The target is phosphoglycerate dehydrogenase from Bifidobacterium moukalabense, possibly just one domain of it. The binder is a nanobody, and its site spans helices, strands and loops of the target.

Target sequence: MNNVLSIAWKLEWLQVHGYVREINGEQTLSTKALSLISKVPVVRLRLAVAKGMLEEGNTFHIPEDMLRDMRRGIKELQAKYNTTSMIEILYAEATK

Starting nanobody: QVQLQESGGGLVQAGGSLRLSCAASRSIDEFLTINWYRQPPGMQRELVATILSPLMRGYADSVKGRFTISRDRARNTVYLQMNSLKPEDTGVYYCNARQIGTSDNDDYNYWGQGTQVTVSS

Folding the sequences together gives this model.
């Protein structure tokens, strides 16, 4: 049996630990996970949810400035871990 | 400049499915969001689905649960899987890529030419 952690194993770990959820048949990030991968503070994201500007599992209404900040944070973490895999980055951030 | 090319439209019966593709001439990682809009006959263009990343997607209430946006980074392509189609889903579907530069005034929207989707009852 392989002792190297696969992407599938890391995804299951993230699901069990509440970082990835299934909403309407799609896997999506929890608010906590979204904060971790984007470097946007969780309090800011939760305020956006309370104002109806973000729905967990649905980024349809996210304000432009928040999208820009999320993209900046994602790119920073991609550079930090030298990968574009969101599963790898999220797992690494969650298990630090 | 960015070129976006939609494909996969056509005529389908209500309850059917279609998969639209949007091929980009540059890496889709360069964009803030990639979006699908539609323009029903005689109506204004409306946002249908948006993707920031594979796990960060958004849908209009009218298509939630029926449509799925996804991407393939290797092919620089974004997809819209449309299931349980209804006559009101009829329209021209446009791919849109939003790119925001490093200055406050660098703001780009790139549009494809559109692909017709017709859902018959």
């Amino acid at each position: 049996m392989n002792n190297v952690l696969s992407i599938a194993w890391k995804l299951e770990w993230l699901q069990v630990h509440g970082y990835v959820r299934e909403i309407n048949g799609e896997q999506t990030l929890s608010t906590k996970a979204l904060s971790l991968i984007s470097k946007v503070p969780v309090v800011r994201l939760r305020l956006a949810v309370a104002k109806g500007m973000l729905e967990e599992g649905n980024t349809f209404h996210i304000p432009e400035d928040m999208l820009r900040d999320m993209r900046r944070g994602i790119k920073e973490l991609q550079a930090k871990y030298n990968t574009t895999s969101m599963i790898e980055i999220l797992y690494a951030e969650a298990t630090k | 400049q960015v070129q976006l090319q939609e494909s996969g439209g056509g005529l389908v019966q209500a309850g059917g499915s279609l998969r639209l593709s949007c091929a980009a001439s540059r890496s889709i990682d360069e964009f803030l969001t990639i979006n699908w809009y539609r323009q029903p006959p005689g109506m204004q263009r409306e946002l249908v689905a948006t993707i920031l990343s594979p796990l960060m997607r958004g849908y209009a209430d009218s298509v939630k649960g029926r449509f799925t946006i996804s991407r393939d980074r290797a092919r620089n392509t974004v997809y819209l899987q449309m299931n349980s189609l209804k006559p009101e889903d009829t329209g021209v579907y446009y791919c849109n890529a939003r790119q925001i530069g490093t200055s406050d005034n660098d703001d780009y929207n790139y549009w494809g030419q559109g692909t017709q989707v017709t859902v018959s009852s």

Numbering is sequential along each chain, not by an antibody scheme. At the start, the binder's CDR2 loop lies against target strand residues E26, Q27 and L29 and the loop around T59, while CDR1 and CDR3 meet the helix carrying L67 and R71. Every structure and outcome here comes from a computer prediction, not from an experiment.

## Trial 1: position 57

With R to D at position 57, the complex is predicted to hold together less tightly than with the starting design. The binder's R57 packs against target E26, forms a salt bridge with it, and makes hydrogen bonds to Q27 and T59. The variant cannot be placed reliably, plausibly because aspartate puts a negative charge beside E26. R57 stays.

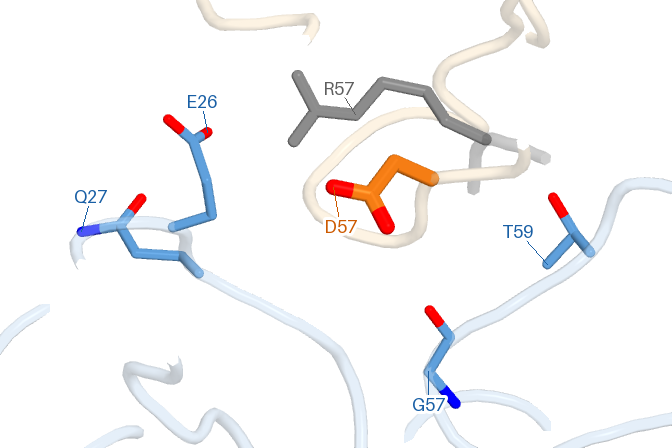
R to D at position 57 near target E26, Q27 and T59, with the old side chain gray, the new one orange and target residues blue. These views use one predicted model apiece and draw its polar contacts as dashes; the discussion ignores those that don't recur across predictions.

## Trial 2: positions 30, 32 and 59

After E to Q at position 30, L to K at 32 and Y to L at 59, the binder is expected to bind much as before. Its K32 loses leucine's contact with target L67 and brings a like charge near R71. Binder L59 gives up tyrosine's contacts with target E26, and Q30 has no steady partner. These apparent losses do not explain the even result, and none of the mutations is kept.

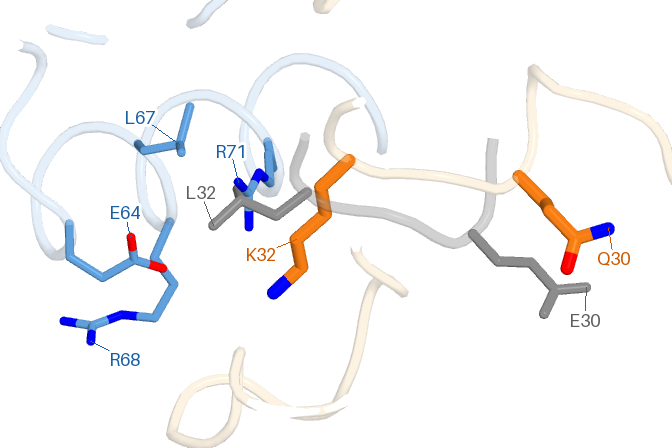
L to K at position 32 and E to Q at 30, with target L67, R68 and R71.

## Trial 3: positions 32, 100 and 102

Per the model, L to F at position 32, I to L at 100 and T to P at 102 together probably enhance recognition of the target. Binder F32 offers target L67 and R71 a broader surface, L100 rests on target R71 instead of R68, and position 102 still has no lasting contact. Binder L55 also gains a backbone hydrogen bond with target L29. No single mutation can be credited, and all three carry forward.

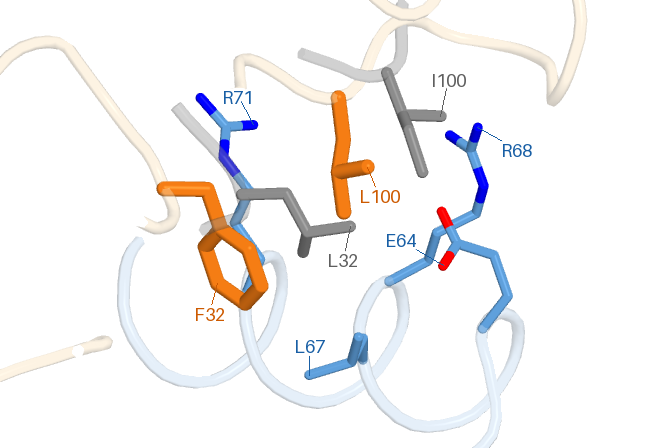
L to F at position 32 and I to L at 100, with target L67, R68 and R71.

## Trial 4: positions 59, 98 and 100

The variant with Y to W at position 59, R to N at 98 and L to A at 100 is predicted to bind less tightly than the best design so far. The replaced side chains touched target E26, E64 and R71, respectively. No dependable pose emerges to show which change matters, and all are dropped.

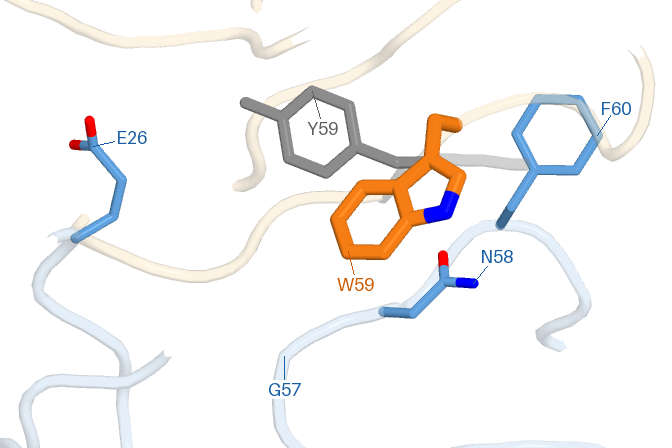
Y to W at position 59, with target E26, N58 and F60.

## Trial 5: position 57

After R to T at position 57, the modelled binder likely binds more loosely. Threonine keeps a backbone hydrogen bond with target T59 but, being short and neutral, cannot replace the salt bridge to E26. Binder Y59 also lets go of target E26, and binder R98 of target E64. These losses seem to outweigh new contacts elsewhere, so arginine stays.

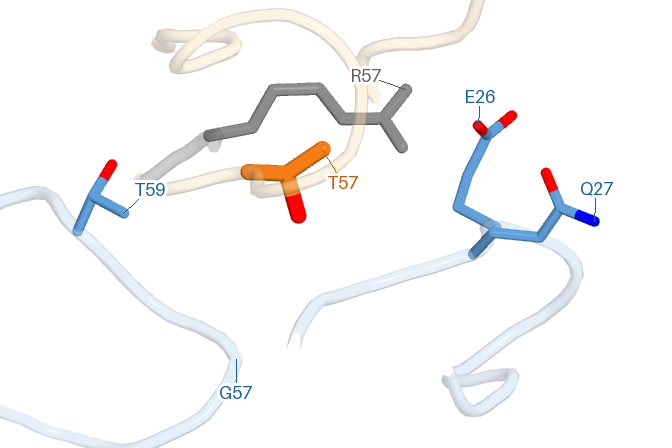
R to T at position 57, with target E26, Q27 and T59.

## Trial 6: positions 56, 58 and 102

Per the model, combining M to K at position 56, G to A at 58 and P to K at 102 probably impairs recognition severely. Binder M56 lies among target L29, L34 and I37, a hydrophobic patch ill suited to a charge. Binder G58 bonds to target T59 through its backbone and may lack room for a side chain. Without a reliable pose, both explanations are tentative. Nothing is kept.

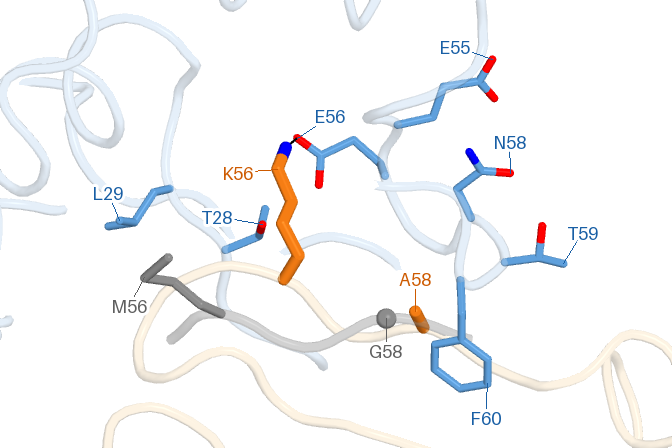
M to K at position 56 and G to A at 58, with target L29, N58 and T59.

## Trial 7: positions 57, 58 and 102

With R to K at position 57, G to S at 58 and P to H at 102, the predicted complex is far weaker than that of the best design so far. It has no trustworthy pose and is set aside. Lysine keeps the charge but may not reproduce arginine's bonds to target E26 and Q27. As in trial 6, losing the binder's G58 or P102 could also be responsible.

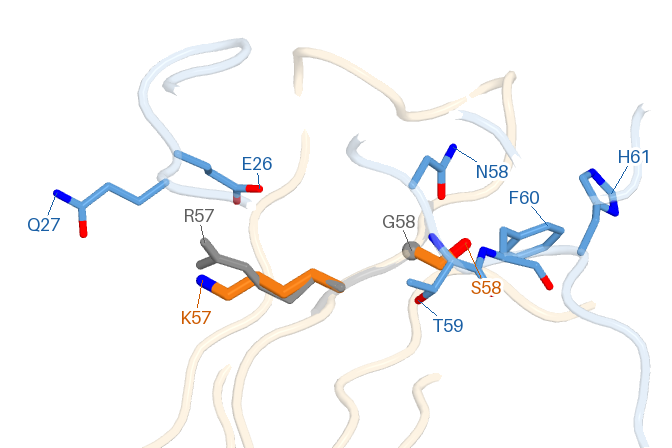
R to K at position 57 and G to S at 58, laid onto the earlier design's pose, with target E26, Q27 and T59.

## Trial 8: position 55

After L to F at position 55, the binder is expected to bind more loosely. The ring reaches target L11 and I87, but leucine's contact with V20 and backbone hydrogen bond with L29 disappear, as does a bond from binder R57 to target T59. In this pose, the extra bulk may disturb the loop's backbone pairing. The mutation is not kept.

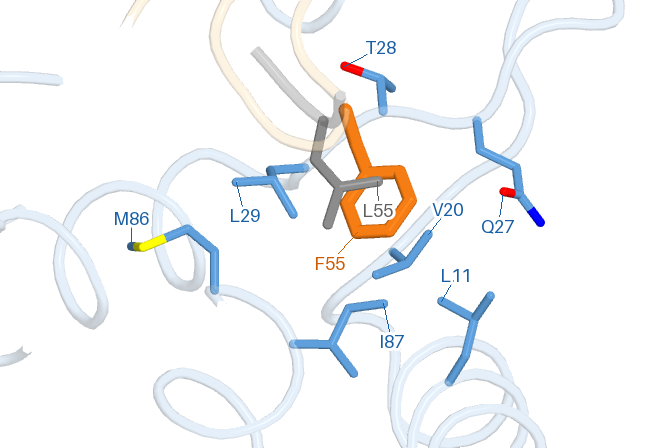
L to F at position 55, with target L11, V20, L29 and I87.

## Trial 9: position 53

Per the model, S to L at position 53 probably enhances recognition greatly. Serine only grazes target M86, whereas leucine nestles against L29, I37 and M86, presumably burying hydrophobic surface that serine left uncovered. The pose shifts, and binder F32 now also reaches target M70 and I74, though binder L55 and Y59 lose hydrogen bonds to the target strand. L53 carries forward.

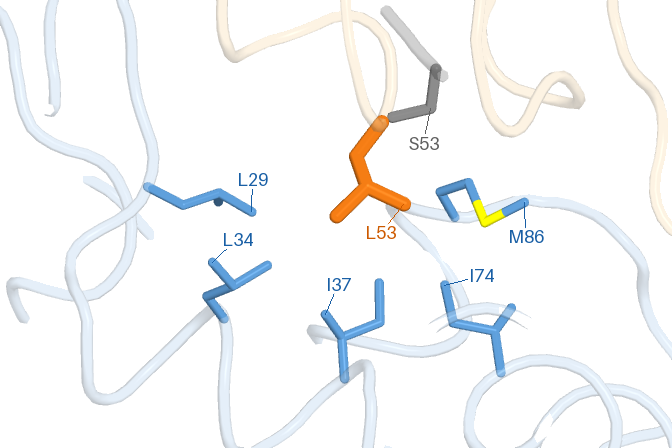
S to L at position 53, with target L29, I37 and M86.

## Trial 10: positions 32 and 98

The variant with F to L at position 32 and R to G at 98 is predicted to bind far less tightly than the best design so far. Binder F32 covers target L67, M70, R71 and I74, and binder R98 leans on target R71 despite their like charges. Smaller residues may lose that packing, and glycine may loosen CDR3, but no clear pose confirms this. Both mutations are dropped.

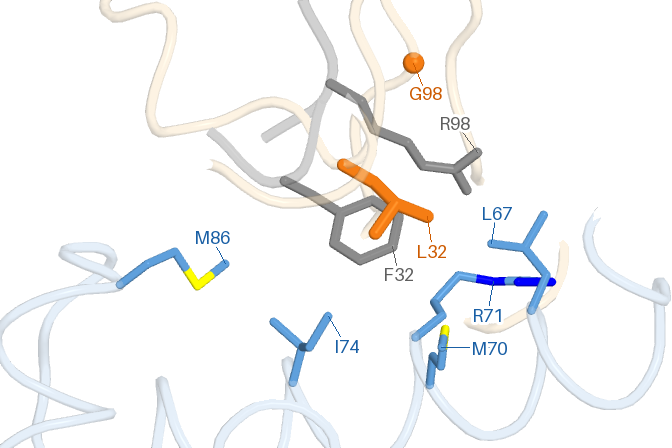
F to L at position 32 and R to G at 98, with target L67, M70, R71 and I74.

## Trial 11: positions 53 and 98

After L to A at position 53 and R to G at 98, the modelled binder likely binds far more loosely. Alanine only brushes target L29, L34 and I37, and glycine loses the contact with target R71. This fits a need for hydrophobic bulk at 53, although both poorly faring variants with glycine at 98 leave that position under suspicion too. Neither mutation is kept.

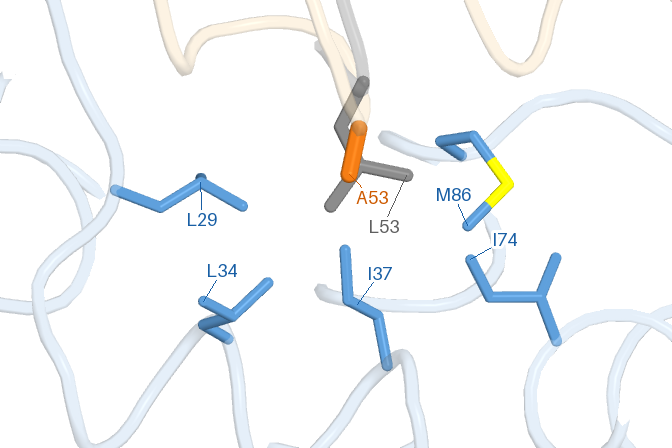
L to A at position 53, with target L29, L34, I37 and M86.

## Trial 12: position 55

Per the model, L to F at position 55 this time probably enhances recognition. The ring keeps leucine's contacts with target L11 and L29, leaves Q27, and adds V20, T28 and I87. Binder D29 gains hydrogen bonds to target S85 and M86. The only sequence difference from trial 8 is the binder's L53, so the shifted pose may accommodate the ring better. F55 carries forward.

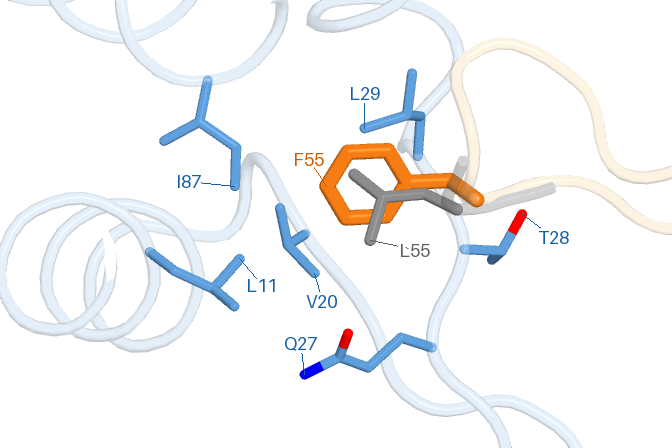
L to F at position 55, with target L11, V20, T28, L29 and I87.

## Trial 13: position 57

With R to T at position 57, the computed complex is looser than that of the best design so far. Arginine here forms salt bridges with target E26 and E56. Threonine offers a hydrogen bond to E26 and backbone bonds to target N58 and T59, apparently too little to replace the charge pairing. R57 stays.

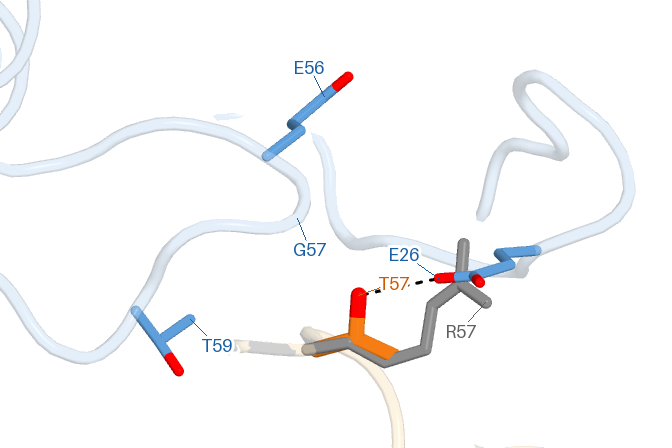
R to T at position 57, with target E26, E56 and T59.

## Trial 14: positions 30 and 54

After E to D at position 30 and P to L at 54, the binder is expected to bind tighter. Its D30 holds target T84 as glutamate did and adds a hydrogen bond to the S85 backbone. Binder L54 sits against target I87, where proline only skimmed M86. Binder D29 loses its recently gained contacts, but CDR2 adds backbone bonds to target N58 and T59. Either mutation could be responsible, and both carry forward.

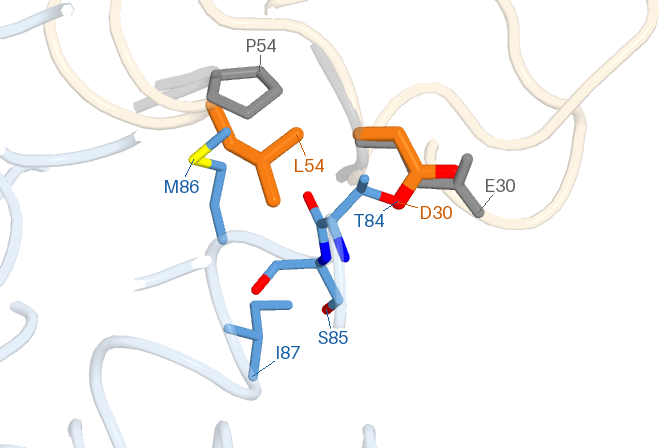
E to D at position 30 and P to L at 54, with target T84, S85, M86 and I87.

## Trial 15: positions 29 and 50

Per the model, D to E at position 29 with T to K at 50 probably impairs recognition. Binder E29 adds a hydrogen bond to target S85, and binder K50 lies against target T59 and bonds to its backbone, where threonine hardly reached. These gains do not explain the decline, though partly burying a lysine could be costly. Both are dropped.

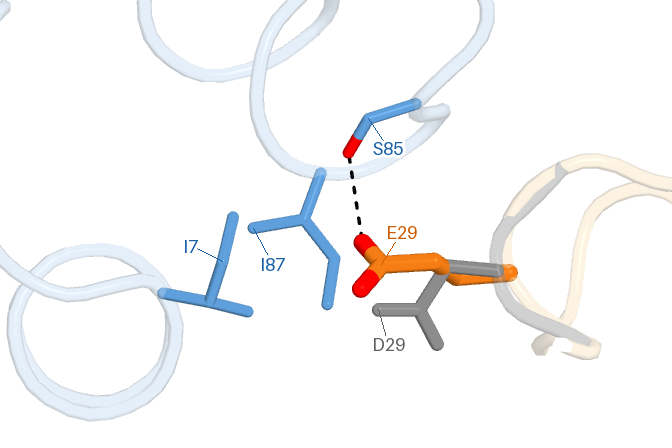
D to E at position 29, with target I7, S85 and I87.

## Trial 16: position 106

The variant with D to S at position 106 is predicted to bind about as tightly as the best design so far. Neither side chain touches the target consistently, which probably explains the indifference, even though binder L53 picks up some packing elsewhere. D106 stays.

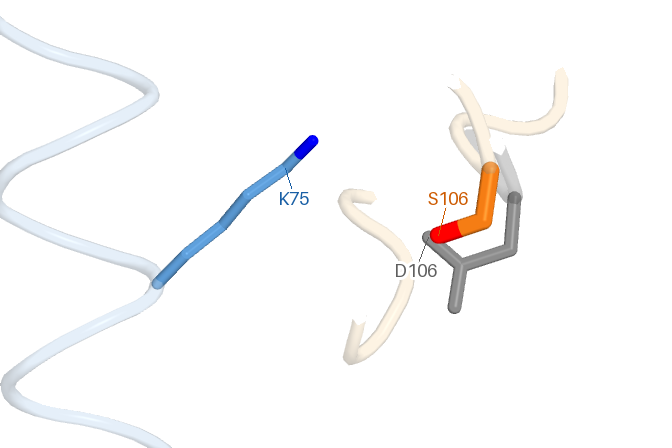
D to S at position 106, with target K75.

## Trial 17: positions 32, 55 and 98

After F to L at position 32, F to L at 55 and R to L at 98, the modelled binder likely binds far more loosely. Position 32 loses target M70 and I74, position 55 loses target I87, and position 98 loses target R71. The salt bridge from binder R57 to target E26 also breaks. Thinner packing is a plausible cause, but the effects cannot be separated, and nothing is kept.

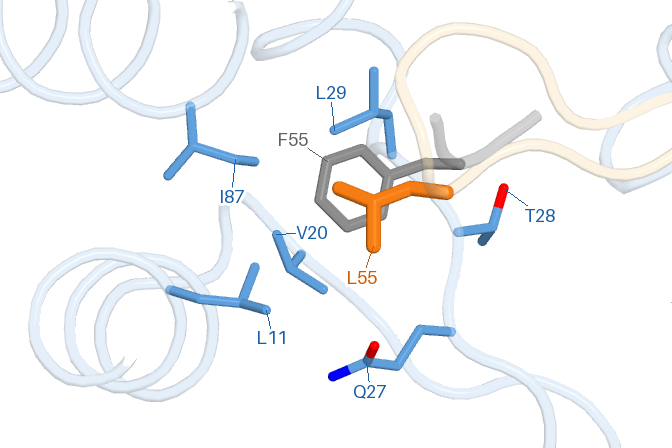
F to L at position 55, with target L11, V20, L29 and I87.

## The resulting design

The best design overall comes from trial 14. It carries D30, F32, L53, L54, F55, L100 and P102, has a confidently modelled interface, and is predicted to bind far better than the start.

Final sequence: QVQLQESGGGLVQAGGSLRLSCAASRSIDDFFTINWYRQPPGMQRELVATILLLFMRGYADSVKGRFTISRDRARNTVYLQMNSLKPEDTGVYYCNARQLGPSDNDDYNYWGQGTQVTVSS

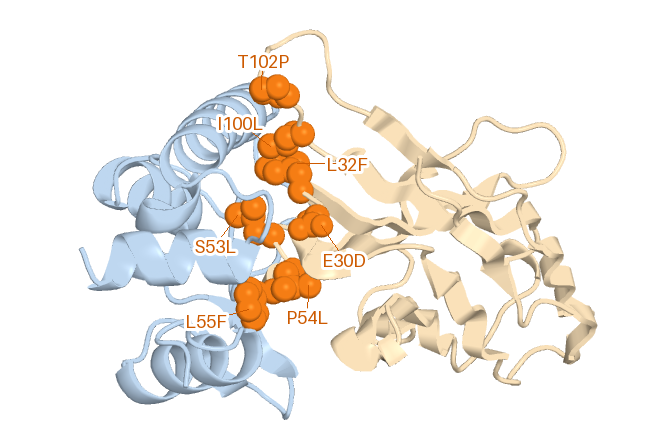
The final complex, with the target pale blue, the binder pale orange and side chains that differ from the start as orange spheres.

The predictions favor a hydrophobic CDR2 from position 53 to 56, facing target L11, V20, L29, L34, I74 and I87. Leucine at 53 is the clearest single gain, and phenylalanine at 55 helps only once that leucine is present. Beside them, the binder does best with arginine at 57, paired with target E26.

In CDR1, the favored design sets an aromatic ring at 32 against target M70, R71 and I74, and an aspartate at 30 against target T84 and S85. Binder R98 and L100 cover the same helix as F32. Support for these choices comes from combined mutations and is less certain.

The predictions argue against an acidic or short neutral residue at 57. More tentatively, they disfavor lysine at 50 or 56, replacing G58, P102 or R98, and shrinking the side chains at 32 and 53. Extra contacts alone do not guarantee a predicted gain, and a side chain rejected in one pose can be worth retrying after the pose shifts.